# Designing a minibinder for an HPt domain-containing protein from Chitinophaga

Target sequence: MSDALYQPRFEFDTRLDSSLYLTYEQNECYALVVFENYVASIQLKLAELEDAVSDKDVSKIDLLAHAHISTYNYVGLSHIAEIMREIRHRVNTYDWDHVKHLTEQARVQTEDASPIISQELERLQLFIKNNQL

Starting binder: MSDVEKVIKEMAKFGAKKGLSDKRIEELVNKAFEYAKESKTLFELYKKGESISEELVAEGMSSEEAYEVFKQIFFAIMNAQ

Backbone model:
Amino acid sequence: MSDALYQPRFEFDTRLDSSLYLTYEQNECYALVVFENYVASIQLKLAELEDAVSDKDVSKIDLLAHAHISTYNYVGLSHIAEIMREIRHRVNTYDWDHVKHLTEQARVQTEDASPIISQELERLQLFIKNNQL
Amino acid sequence: MSDVEKVIKEMAKFGAKKGLSDKRIEELVNKAFEYAKESKTLFELYKKGESISEELVAEGMSSEEAYEVFKQIFFAIMNAQ
């Protein structure tokens, strides 16, 4: 009988929203790929959005914020995904002060989340290794 | 440049390191984008895309290297949106 029959599935820290992970069969290997991509790409993605906001490029802001909703949700940062949704709403009414504020807020909250993302990435890597996945 | 062309270009150097021709990389990237058209979610794309890894193993690549090739194509598609 393999050890896999007696181990629970990986569970994320409750500070992360696990609702999508639960709908994706709690596939730990997929989650690892998603977290690796997030860590590798999030700074560039935020910088692109910040540049688009500085340029007041409505269509680019809308496109990037839309894509970023998924990026944040995939790693369970649903509160930041909601900031992206609000950016889309406000850019459609040319509320530039609010768009700028929301973009700054997203940066702050992304940095605040960095230790938890790093912690959970390491825990996930170890879980996968220890369960020979 | 289309998302497909961007990903093919991005993957060319990586593929060469794994012994894959430019033509083979183009075929695999095109296959992955066809899977993306058939997928409602990123997880569905991931599951369909595992066949790329299986195909490379059948061609003689180690499991580990085949998964790395699949993963890099998957990353490139995720980031090309």
């Amino acid at each position: 009988m393999s050890d896999a029959l007696y181990q629970p599935r990986f569970e994320f820290d409750t500070r992360l929203d696990s609702s999508l992970y639960l709908t994706y069969e709690q596939n730990e290997c997929y989650a690892l790929v998603v977290f690796e991509n997030y860590v590798a790409s999030i700074q560039l993605k935020l910088a692109e959005l910040e540049d688009a906001v500085s340029d007041k490029d409505v269509s680019k802001i809308d496109l990037l914020a839309h894509a970023h909703i998924s990026t944040y949700n995939y790693v369970g940062l649903s509160h930041i995904a909601e900031i992206m949704r609000e950016i889309r709403h406000r850019v459609n009414t040319y509320d530039w002060d609010h768009v700028k504020h929301l973009t700054e807020q997203a940066r702050v909250q992304t940095e605040d989340a960095s230790p938890i993302i790093s912690q959970e990435l390491e825990r996930l890597q170890l879980f996968i290794k220890n369960n020979q996945l | 440049m289309s998302d497909v062309e961007k990903v093919i270009k991005e993957m060319a150097k990586f593929g060469a390191k794994k012994g894959l021709s430019d033509k083979r990389i183009e075929e695999l990237v095109n296959k992955a984008f066809e899977y993306a058209k058939e997928s409602k979610t990123l997880f569905e794309l991931y599951k369909k895309g595992e066949s790329i890894s299986e195909e490379l193993v059948a061609e003689g690549m180690s499991s580990e290297e085949a998964y790395e090739v699949f993963k890099q194509i998957f990353f490139a598609i995720m980031n090309a949106q």

None of these binders has been made or tested, so every structure and binding effect here is a prediction.

## Binder helices 3 and 4

How does the starting binder respond to Phe43Tyr in helix 3 and Phe75Trp in helix 4?

Prediction: Binding is improved. Tyr43 keeps phenylalanine's contacts with target Tyr24, Glu25, Asn27 and Tyr30, and adds hydrogen bonds to Glu25 and Asn27. Trp75 still lies against target Val33 and Asn37, but also reaches Glu36 and hydrogen-bonds to the Val33 backbone. Either new polar group could help, and both mutations carry forward.

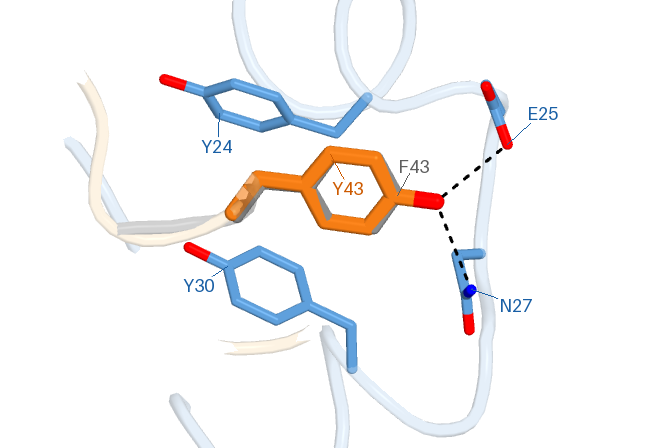
Phe43Tyr beside target Tyr24, Glu25, Asn27 and Tyr30, with the old side chain gray, the new one orange and target residues blue. The close-ups each come from a single predicted structure, whose polar contacts are dashed; the text follows the consensus of the predictions, so the two can differ.

What do Leu42Tyr and Lys71Pro do to the best design so far?

Prediction: They leave binding greatly reduced. The binder docks differently, with residue 42 leaving target Tyr30 and Tyr74 for Leu44, Lys45 and Glu48. Lys71 rests on target Val33 and forms a salt bridge with Glu36, whereas proline, which may also distort the helix, makes no lasting contact.

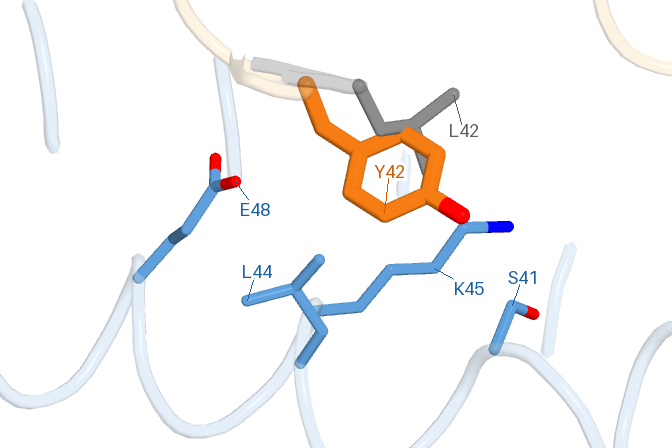
Leu42Tyr, with the binders superimposed, near target Ser41, Leu44, Lys45 and Glu48.

What happens with Glu50Leu in helix 3 and Trp75Gln?

Prediction: This variant shows improved binding and becomes the best design so far. Gln75 gives up target Glu36 but keeps the Val33 and Asn37 contacts and the backbone hydrogen bond, so a ring seems unnecessary. Residue 50 has no stable target contact in either form. Binder Lys47 gains a salt bridge with target Glu25, which may contribute.

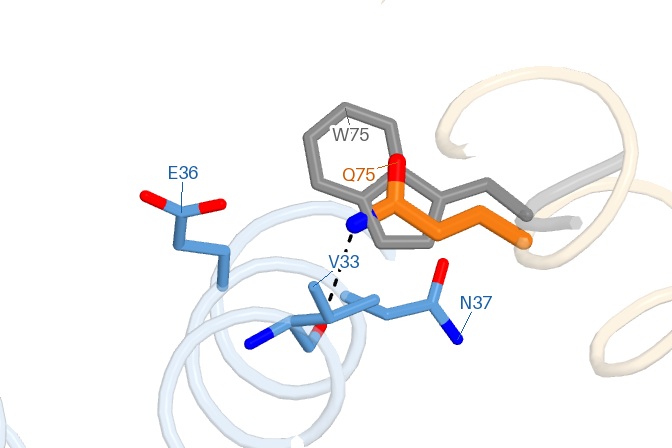
Trp75Gln with target Val33, Glu36 and Asn37.

How do Leu42Arg and Tyr46Phe fare together?

Prediction: Binding is sharply reduced, and the pose changes. Arg42 only grazes target Asn27, giving up leucine's contacts with Tyr30 and Tyr74. Phe46 keeps target Tyr30 and adds Asn27 and Cys29. A charged side chain probably suits leucine's aromatic surroundings poorly.

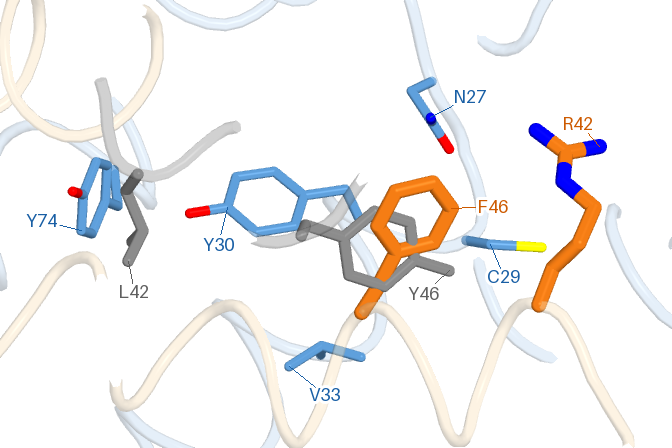
Leu42Arg and Tyr46Phe near target Asn27, Cys29, Tyr30, Val33 and Tyr74.

## Binder Phe74 and its neighbors

What is the effect of Lys71Glu with Phe74Leu?

Prediction: Binding is strongly reduced. No reliable complex emerges, so the new contacts are unknown. Glutamate would repel target Glu36, lysine's partner, and leucine may cover target Tyr30 and Val33 less fully than Phe74 does.

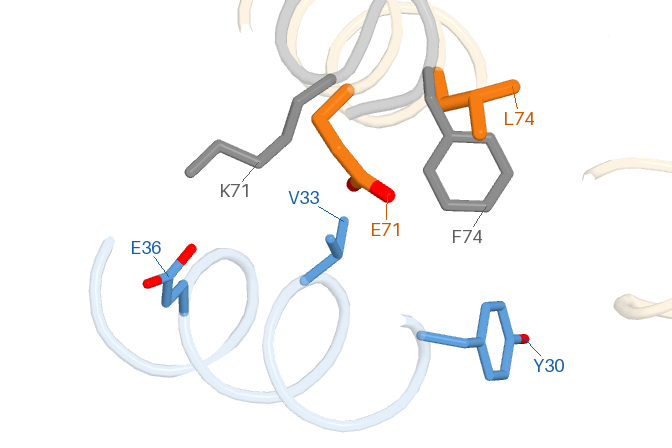
Lys71Glu and Phe74Leu overlaid beside target Tyr30, Val33 and Glu36.

And Phe74Trp with Met78Glu?

Prediction: The pair gives much reduced binding. The binder sits differently, and neither new residue keeps a stable target contact. Tryptophan may be too bulky against target Tyr30 and Val33, while glutamate puts a charge where methionine meets target Val34 and Asn37.

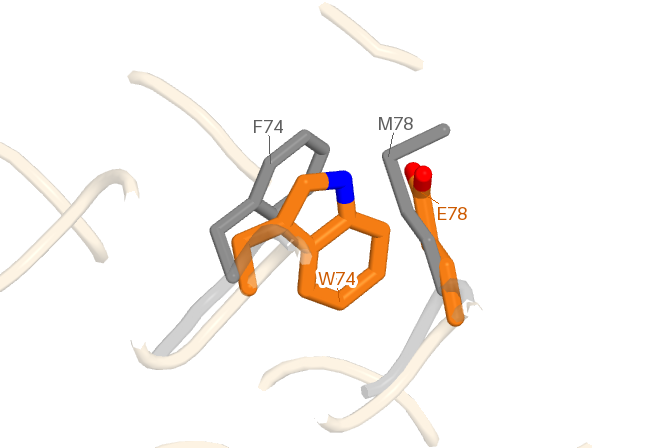
Phe74Trp and Met78Glu on superimposed binders, with no target residue drawn.

What follows from Glu10Ala in helix 1 and Tyr43Ile?

Prediction: Binding is improved, making this the best design so far. Ile43 fits against target Tyr24, Glu25 and Tyr30, but loses the Asn27 contact and both of tyrosine's side-chain hydrogen bonds. Residue 10 has no lasting target contact either way. The contacts do not explain the gain; better nonpolar fit at 43 or alanine's preference for helices might.

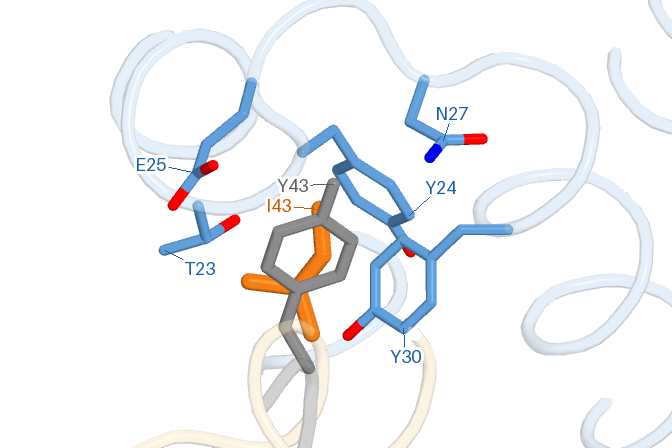
Tyr43Ile among target Thr23, Tyr24, Glu25, Asn27 and Tyr30.

How does this design take Lys71Glu with Phe74Ile?

Prediction: Binding is reduced by a wide margin, and the binder's placement is uncertain. Again the salt bridge to target Glu36 and the ring against Tyr30 and Val33 are removed together, so their effects cannot be separated.

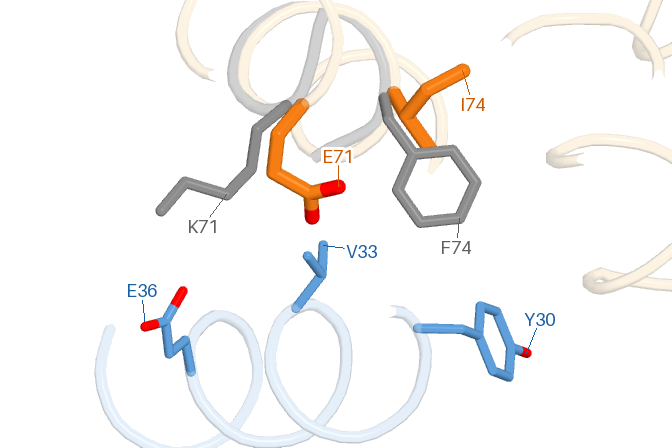
Lys71Glu and Phe74Ile overlaid near target Tyr30, Val33 and Glu36.

## The helix 3 side of the interface

What comes of Leu42Met with Ile43Thr?

Prediction: Greatly reduced binding results, with no dependable pose. Methionine is more flexible than the leucine lying against target Tyr30 and Tyr74. Threonine is branched like isoleucine but smaller and polar, so it may cover target Tyr24 and Tyr30 poorly.

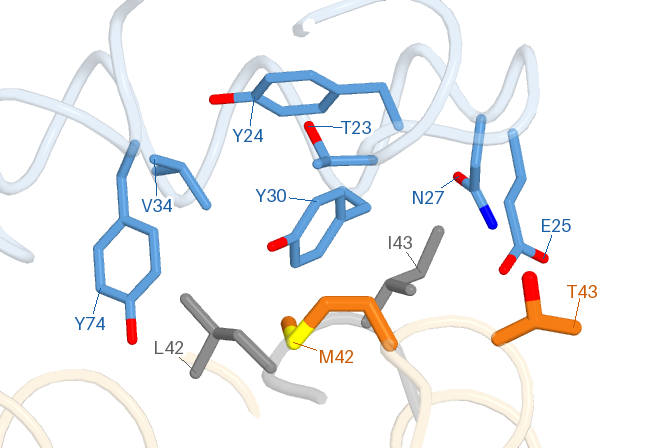
Leu42Met and Ile43Thr overlaid near target Tyr24, Glu25, Tyr30 and Tyr74.

What about Leu42Ile with Lys47Arg?

Prediction: Binding is heavily reduced. Ile42 still meets target Tyr30 and Tyr74, but Arg47 only brushes target Tyr24 and Glu25, losing lysine's salt bridge. Binder Ile43 also loses Glu25. Keeping the positive charge apparently does not guarantee keeping the interaction.

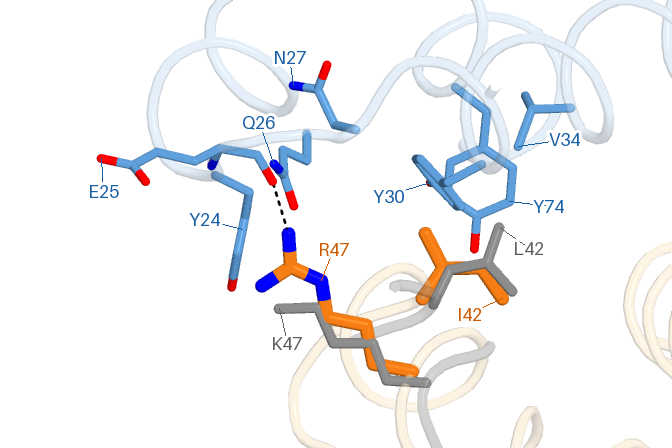
Leu42Ile and Lys47Arg with target Tyr24, Glu25, Tyr30 and Tyr74.

How does Leu42Ile fare alongside Gln81Phe, at the binder's C-terminus?

Prediction: Here too binding is greatly reduced, now without a reliable pose. Gln81 only skims target Ala67, so it has little to lose. Two large drops sharing Ile42 suggest that leucine's shape matters against target Tyr30 and Tyr74, although no variant tests Leu42Ile alone.

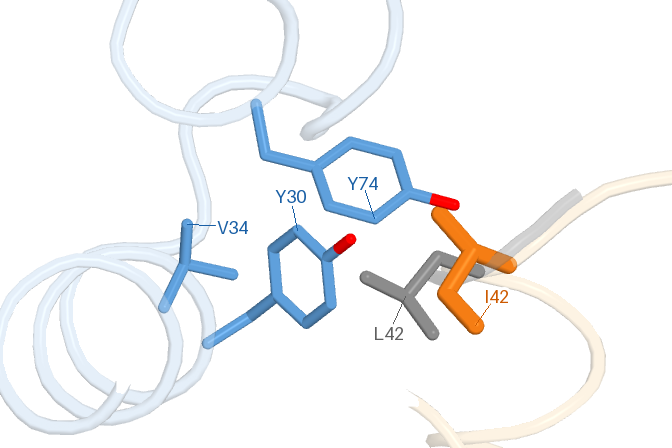
Leu42Ile beside target Tyr30, Val34 and Tyr74.

What do Ile43Tyr and Gln75Phe do together?

Prediction: Binding is reduced. Tyr43 regains its hydrogen bonds to target Glu25 and Asn27. Phe75 keeps the contacts with target Val33 and Asn37 but cannot hydrogen-bond to the Val33 backbone, and binder Met78 loses target Val34. These losses may outweigh the regained bonds, or isoleucine may simply fit better.

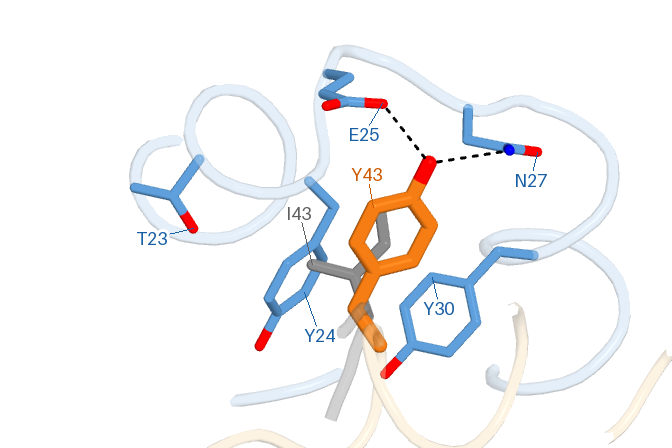
Ile43Tyr with target Tyr24, Glu25, Asn27 and Tyr30.

## The helix 4 side of the interface

What is the result of Tyr67His with Lys71Leu?

Prediction: Binding is steeply reduced, and the binder reorients. Residue 67 trades glancing contacts with target Cys29 and Val33 for Tyr74 and a hydrogen bond to Tyr30. Leu71 lies against target Tyr24 and Tyr30 instead of Val33 and Glu36. Losing the salt bridge may release the original pose.

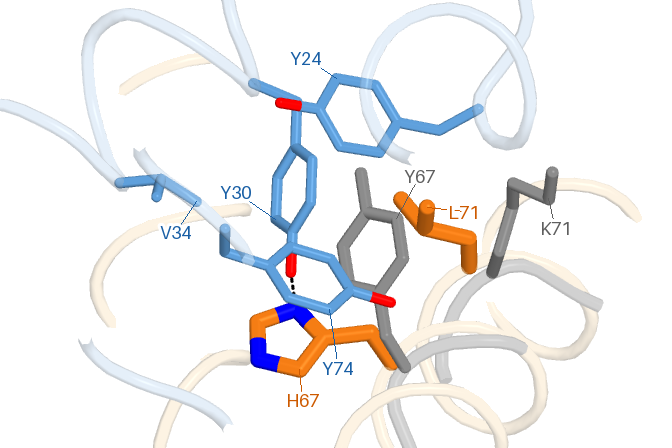
Tyr67His and Lys71Leu on superimposed binders, near target Tyr24, Tyr30, Val34 and Tyr74.

How does the binder handle Lys71Arg with Phe74Arg?

Prediction: The variant has much reduced binding and no trustworthy pose. Arg71 could in principle still pair with target Glu36, so suspicion falls more on the charge replacing the ring against target Tyr30 and Val33.

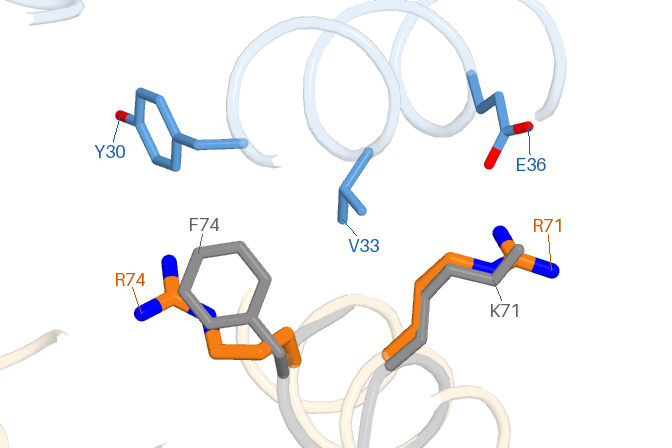
Lys71Arg and Phe74Arg overlaid beside target Tyr30, Val33 and Glu36.

What changes with Phe74Glu and Gln75Tyr?

Prediction: Binding is severely reduced, leaving the complex poorly defined. Glutamate probably cannot replace phenylalanine's nonpolar contact with target Tyr30 and Val33, and tyrosine may miss glutamine's hydrogen bond to the Val33 backbone.

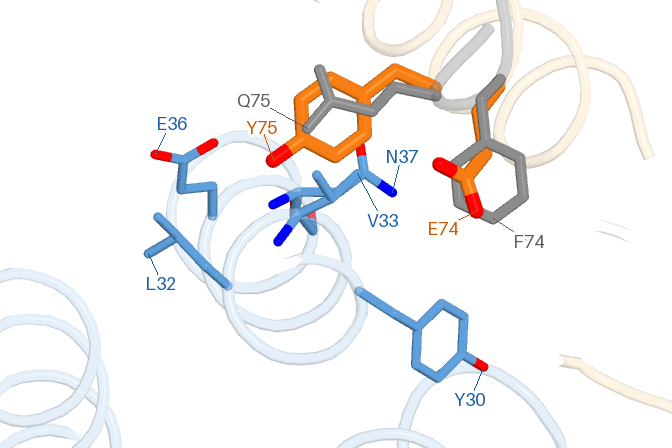
Phe74Glu and Gln75Tyr overlaid near target Tyr30, Val33, Glu36 and Asn37.

What happens with Ile43Ala and Met78Phe?

Prediction: Binding is greatly reduced, and no clear pose is found. Alanine may leave a gap against target Tyr24, Glu25 and Tyr30. A rigid ring may fit poorly where flexible Met78 meets target Val34, Asn37 and Tyr74.

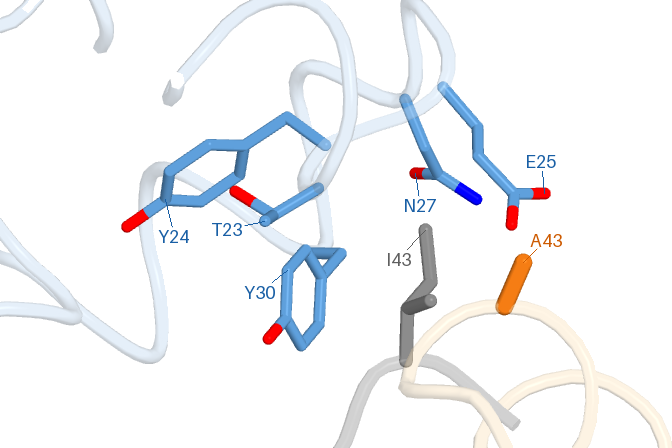
Ile43Ala overlaid near target Tyr24, Glu25, Asn27 and Tyr30.

## What this target wants from a binder

The best design overall carries Glu10Ala, Phe43Ile, Glu50Leu and Phe75Gln. Its predicted binding is greatly improved over the start, and its interface is modelled with confidence.

Final binder: MSDVEKVIKAMAKFGAKKGLSDKRIEELVNKAFEYAKESKTLIELYKKGLSISEELVAEGMSSEEAYEVFKQIFQAIMNAQ

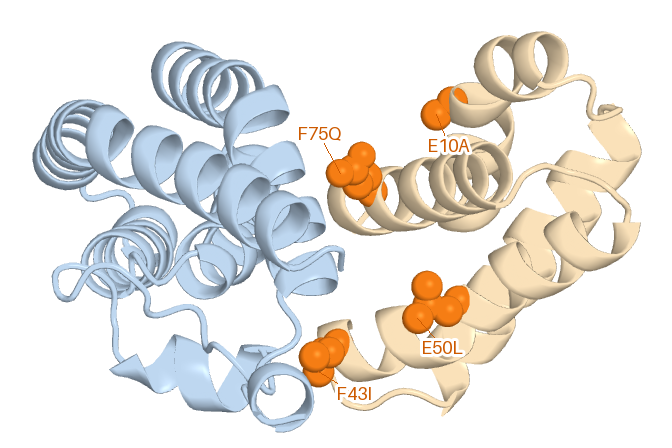
The final complex, with the target pale blue, the binder pale orange and side chains that differ from the start as orange spheres.

The predictions favor a nonpolar cluster around target Tyr30, formed by binder Leu42, Ile43, Tyr46 and Phe74, with Met78 covering target Val34, Asn37 and Tyr74. Position 43 accepts isoleucine or an aromatic ring, with isoleucine in the best design.

Around this cluster, they favor binder Lys47 and Lys71 paired with target Glu25 and Glu36, and a hydrogen-bond donor such as Gln75 facing the target's Val33 backbone. Binder Asn79, never varied, hydrogen-bonds to target Asn37 and Lys45.

The predictions argue against charges in the cluster, small side chains at binder position 43, and replacing Leu42, Lys71 or Phe74, even with similar residues. Because every variant pairs two mutations, these single-position preferences remain inferences.